# Minibinder mutations against a Geobacteraceae STAS domain-containing protein

The starting design was a 78-residue minibinder that laid two helices against a STAS domain-containing protein from Geobacteraceae.

Target sequence: MGKKVFVNKANITLEGPLTVERAKELHLLLVERLDGMPEQAGGAAIDLCRVDDIDACGCQLLALFLENLKRRGAAPMLTAAPAAVRERIVTLGFGELLALQPEP

Starting design: SETKKEKLKEVLEEQIESFKKLSELIVEDYEELKEKAKKKGDEEVDTILETIESFLETLYDIYKKVVKPFEEKIEEAE

The binder's first helix ran from target Leu92, past Ala56 and Gln60, to Lys24 and His27. Its second helix crossed target Asp35, Val31, Leu64 and Asn68, reaching Phe94. All structures and binding effects described here were inferred by computation, not observed.

Each step mutated the working design, meaning the best one so far, and was compared with it.

## Step 1: F55W+F70L

Both mutations fell in the second helix. Binder Phe55 sat among target His27, Leu30, Val31, Leu34, Leu64, Phe65 and Asn68, while Phe70 rested on target Leu92 and Gly93.

Predicted recognition of the target was poorer than in the working design. Trp55 kept the hydrophobic neighbours but lost target Asn68, and Leu70 made no lasting contact. The larger ring may have fitted less well, or leucine may have lacked the reach.

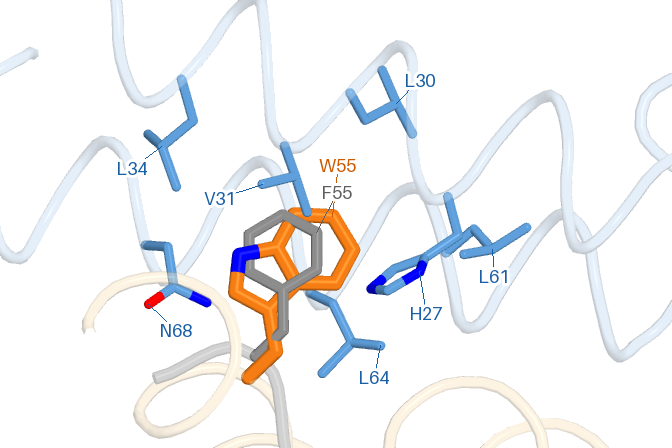
F55W near target His27, Val31 and Leu64, with the old side chain gray, the new one orange and target residues blue. These views use one predicted model apiece and draw its polar contacts as dashes; the description keeps to bonds found in a majority of the models.

## Step 2: F19L+F55Y

Binder Phe19, in the first helix, hydrogen-bonded to target Gln60 through its backbone. Phe55 occupied the largely hydrophobic pocket between target Val31 and Leu64.

After F19L+F55Y, the binder was predicted to hold the target far more loosely. Leu19 kept the bond and packed against target Gln60, but Tyr55 lost target Leu30, Leu34 and Phe65. Its hydroxyl was probably costly to bury among nonpolar side chains.

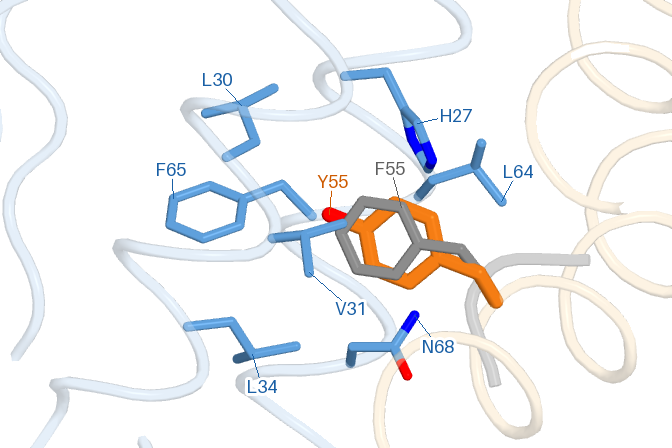
F55Y with target Leu30, Leu34 and Phe65.

## Step 3: K21R+D29F+E32S+F70D

Binder Lys21 grazed target Val20. Asp29 and Glu32 formed salt bridges with target Lys24, and Asp29 also hydrogen-bonded to His27. Phe70 covered target Leu92 and Gly93.

This variant was predicted to bind much less tightly. Arg21 reached target Val20 and Phe29 still lay on His27 and Leu28, but Ser32 and Asp70 had no steady partners. Removing both acids beside target Lys24, along with a hydrophobic contact, plausibly explained the drop.

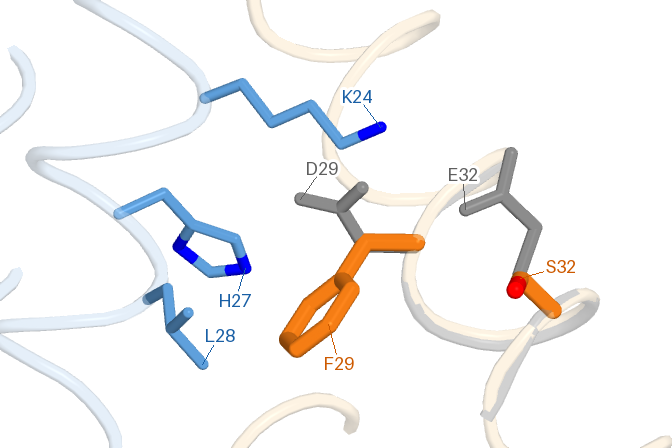
D29F+E32S beside target Lys24, His27 and Leu28.

## Step 4: K21R+F55A+T58W+L59I

Binder Lys21 skimmed target Val20, and Phe55 filled the pocket. One turn further on, Thr58 hydrogen-bonded to target Asn68 and Arg71, while Leu59 touched target Gln60 and Leu64.

Once these mutations were made, the predicted grip was far looser, and no reliable bound arrangement emerged. Emptying the pocket while crowding its rim with tryptophan may have spoiled the fit, but there were no contacts to confirm this.

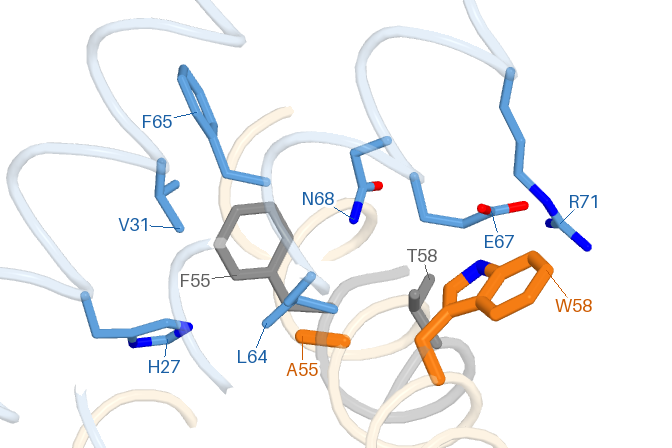
T58W+F55A near target Leu64, Asn68 and Arg71.

## Step 5: F55Y+L59Y

Binder Phe55 and Leu59, on successive turns of the second helix, both leaned on target Leu64.

The predicted interaction suffered badly. Tyr55 again lost target Leu30 and Phe65, while Tyr59 only brushed Leu64. Binder Thr58 also lost its hold on target Leu64 and Arg71. Two bulkier, more polar side chains probably kept the helix from seating closely.

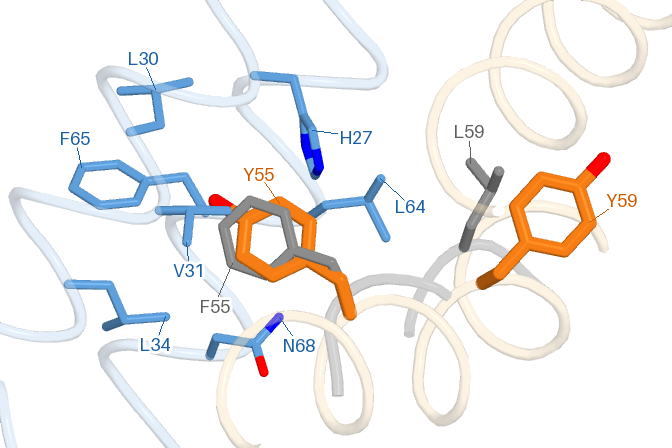
F55Y+L59Y around target Leu30, Leu64 and Phe65.

## Step 6: Q15N+S54G

In the first helix, binder Gln15 hydrogen-bonded to the backbone of target Leu92 and, through its own backbone, to target Gln60. In the second, Ser54 hydrogen-bonded to target Asn68.

The outcome was a predicted gain in binding, and this variant became the working design. Asn15 kept both bonds and added a side-chain bond to target Gln60, whereas Gly54 hardly met Asn68. The shorter amide may have suited the spacing better, although neither mutation was tried alone.

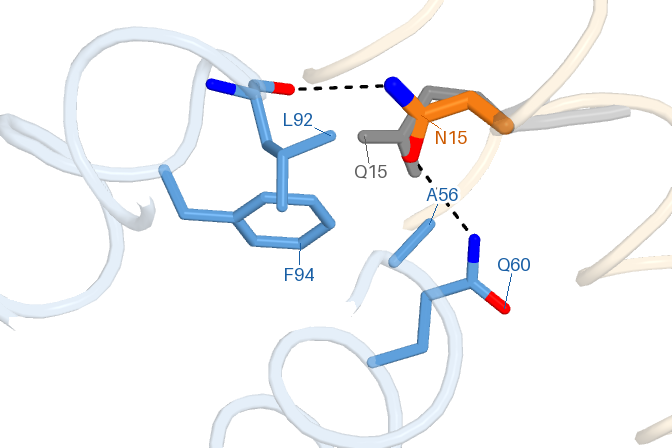
Q15N with target Ala56, Gln60, Leu92 and Phe94.

## Step 7: K21V+D61K

Binder Lys21 lay at the edge of the interface by target Val20. Asp61, salt-bridged to target Arg71 in the starting design, had no steady partner at this point.

Recognition was predicted to be poorer in this variant. Val21 packed against target Val20 and Lys61 stayed unpaired, while binder Thr51 lost target Val31 and Asp35. A positive charge near target Arg71 may have been unfavourable, but the contacts gave no clear cause.

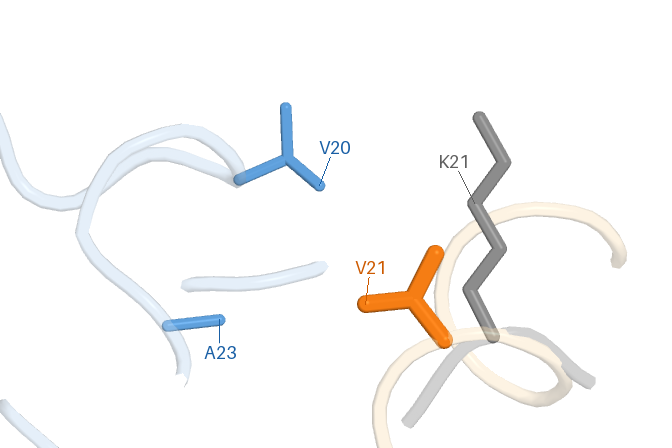
K21V beside target Val20 and Ala23.

## Step 8: N15W+F19Q+E32W+I52L

Binder Asn15 bridged target Gln60 and Leu92, and Phe19 also touched Gln60. Glu32 paired with target Lys24, and Ile52 lay against target His27 and Val31.

After these mutations, the modelled hold was far looser, with no dependable placement of the binder. The tryptophans removed a hydrogen-bonding amide and a complementary charge, either of which could have mattered.

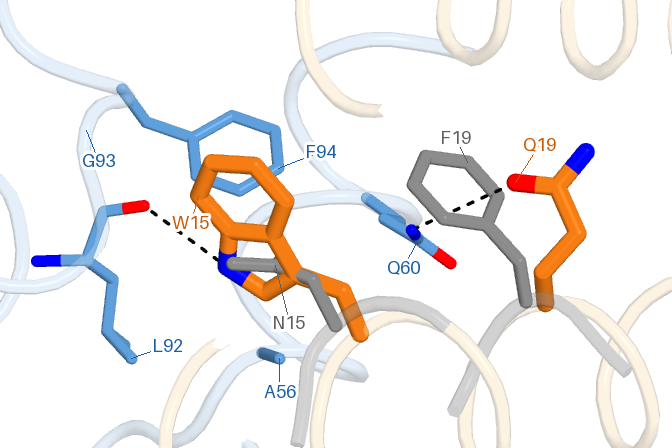
N15W+F19Q near target Gln60, Leu92 and Phe94.

## Step 9: T51S+T58A

These binder threonines flanked Phe55. Thr51 touched target Val31 and Leu34 and hydrogen-bonded to Asp35 and Arg72. Thr58 touched target Glu67 and Arg71 and hydrogen-bonded to Asn68.

This variant was expected to bind far less tightly. Ser51 held no lasting contact despite keeping a hydroxyl, and Ala58 retained only target Glu67. Binder Thr47 and Ile48 also lost target Asp35. Threonine's combination of methyl and hydroxyl seemed suited to this partly polar rim.

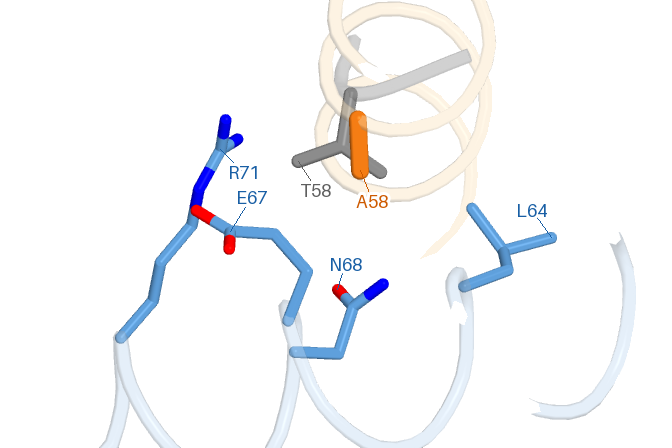
T58A with target Leu64, Glu67, Asn68 and Arg71.

## Step 10: E2M+K7I+E10A+K64P

Binder Glu2 lay in the opening loop, Lys7 and Glu10 in the first helix, and Lys64 in the second. None touched the target consistently.

Once these mutations were made, the predicted grip was tighter, and all four entered the working design. The new residues made no steady contacts either. Binder Glu14 regained a backbone bond to target Ala56, though close to the like-charged Asp55, and Thr58 regained target Leu64. Other contacts faded, so the interface did not explain the gain; a subtle shift of the helices was one possibility.

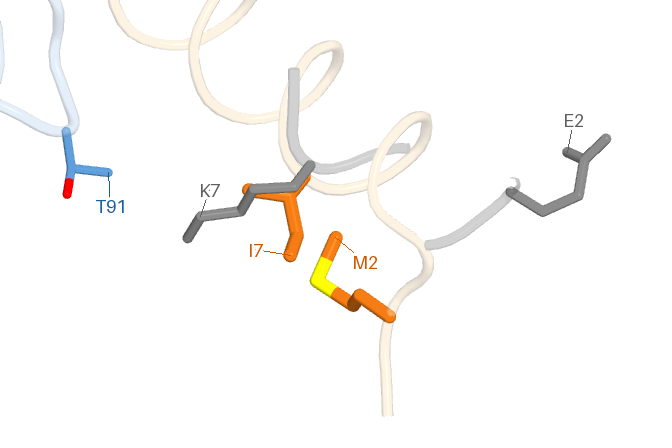
K7I+E2M shown with target Thr91.

## Step 11: L25I+V27G

In the first helix, binder Leu25 rested on target Ala23 and Lys24, while Val27 had no regular target partner.

The predicted interaction was essentially unaffected, and the working design stayed as it was. Ile25 kept the same neighbours and Gly27 remained out of contact. A similar aliphatic side chain apparently served equally well at position 25.

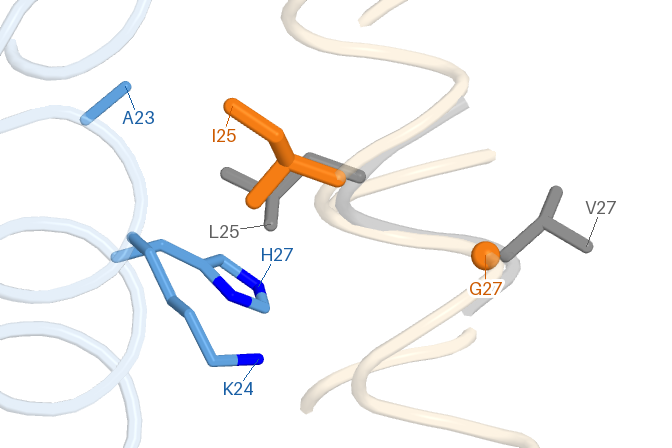
L25I+V27G near target Ala23, Lys24 and His27.

## Step 12: N15S+L25Q+F55Q+L59W

Binder Asn15 linked target Gln60 and Leu92, and Leu25 touched target Ala23 and Lys24. Phe55 filled the pocket, with Leu59 beside it on target Leu64.

The outcome was a large predicted loss of binding. Ser15 lost target Leu92, Gln25 kept its neighbours, and Trp59 reached target Gln60 as well as Leu64. Gln55 hydrogen-bonded to target His27 but packed only against Leu64. That bond was probably a poor exchange for a buried aromatic ring.

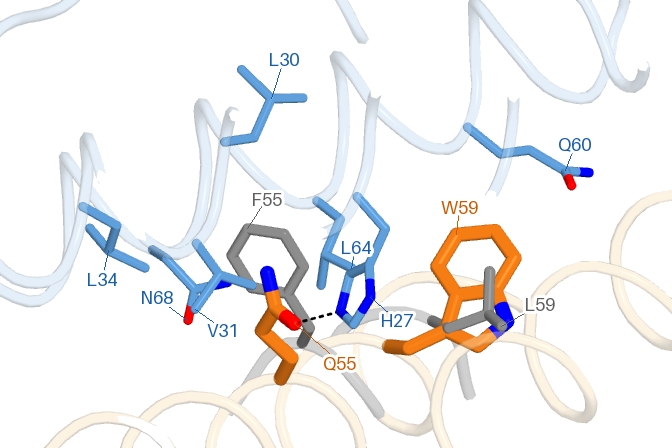
F55Q+L59W among target His27, Val31, Gln60 and Leu64.

## Step 13: S18R+L22E

Binder Ser18 sat against target Ala56 and Cys57, hydrogen-bonding to the latter's backbone. Leu22, a turn later, lay on target Gln60 and Leu61.

Predicted recognition was far poorer, and no trustworthy complex was obtained. Arginine may have been too large for a spot so near the target backbone, and glutamate would have put a charge against target Leu61.

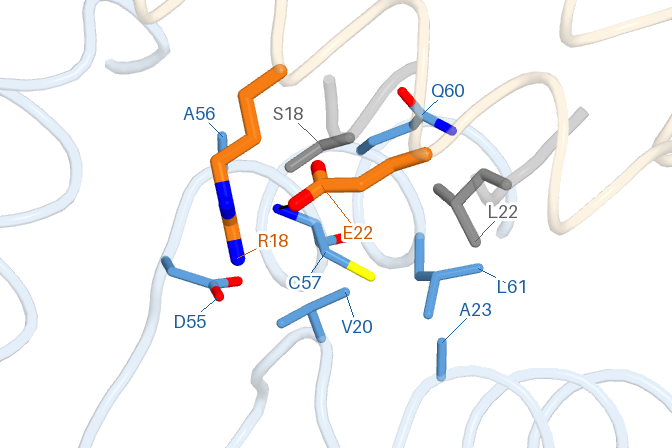
L22E+S18R near target Ala56, Cys57, Gln60 and Leu61.

## Step 14: V11Y+F19Q+D29T+F55A

Binder Val11 touched target Leu92, and the Phe19 backbone bonded to target Gln60. Asp29 engaged target Lys24, His27 and Leu28, and Phe55 sat in the pocket.

After these mutations, the binder was predicted to hold on much more loosely. Tyr11 added target Thr91 and Gln19 kept the backbone bond, but Thr29 retained only target His27 and Ala55 only Leu64. The vacated pocket and broken salt bridge were the likeliest costs.

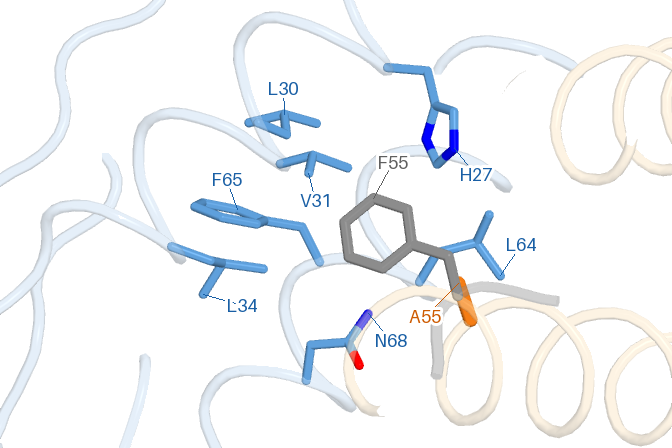
F55A among target Leu30, Val31, Leu34, Leu64 and Phe65.

## Step 15: T51M+I52N+K65V+F70N

Along the second helix, binder Thr51 bonded to target Asp35 and Arg72, and Ile52 touched target His27 and Val31. Lys65 just reached target Leu97, and Phe70 lay over target Leu92 and Gly93.

This variant was predicted to bind far less tightly and could not be placed with confidence. Losing the threonine hydroxyl and making two hydrophobic contact residues polar could each have contributed.

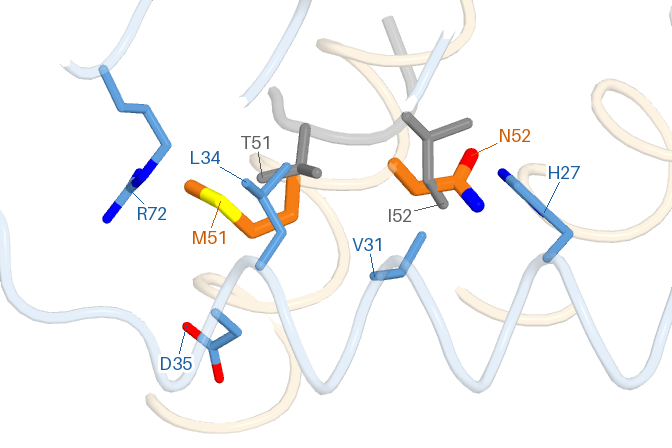
T51M+I52N near target His27, Val31, Asp35 and Arg72.

## Step 16: K21M+E44V

Binder Lys21 made only glancing contact with target Val20, and Glu44, in the second helix, had no steady partner.

With K21M+E44V, the predicted grip was about as tight as before, so neither mutation was kept. Met21 packed against target Ala23 and Cys57, while Val44 stayed clear of the target. Extra packing at this edge apparently added little.

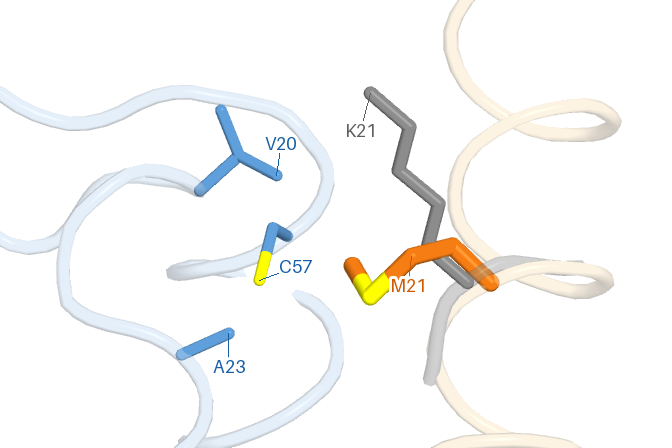
K21M with target Val20, Ala23 and Cys57.

## The final design and what the target wants

The best design came from step 10 and carried E2M+K7I+E10A+Q15N+S54G+K64P. It was predicted to bind better than the start, with a confidently modelled interface.

Final design: SMTKKEILKAVLEENIESFKKLSELIVEDYEELKEKAKKKGDEEVDTILETIEGFLETLYDIYPKVVKPFEEKIEEAE

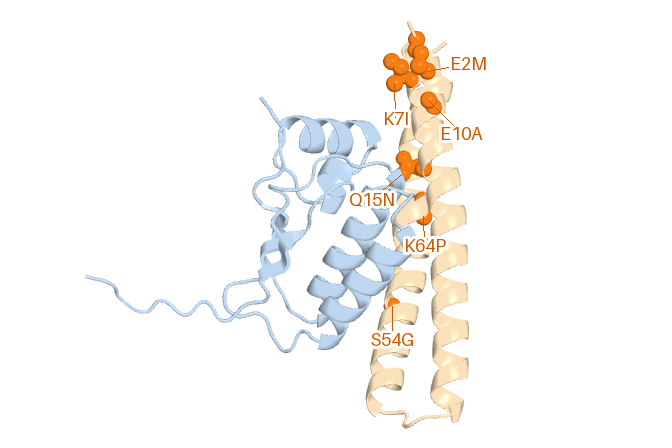
The final complex, with the target pale blue, the binder pale orange and side chains that differ from the start as orange spheres.

Mutations always came in groups, so preferences at single positions remained inferences. The predictions most consistently favoured phenylalanine at binder position 55, in the pocket formed by target Leu30, Val31, Leu34, Leu64 and Phe65. Every variant with a larger, smaller or more polar residue there fared worse. Around it, they favoured threonine at 51 and 58 for the polar rim, and aliphatic residues at 52 and 59. Phenylalanine at 70 reached target Leu92 where leucine and aspartate did not.

On the first helix, the predictions favoured asparagine at 15 between target Gln60 and Leu92, a small residue at 18, a hydrophobic one at 22, and acids at 29 and 32 facing target Lys24. Positions 21 and 25 tolerated some nonpolar replacements. The changes they argued against were emptying the pocket or making it polar, adding bulk where the helices lay close to the target, and removing the acids beside target Lys24.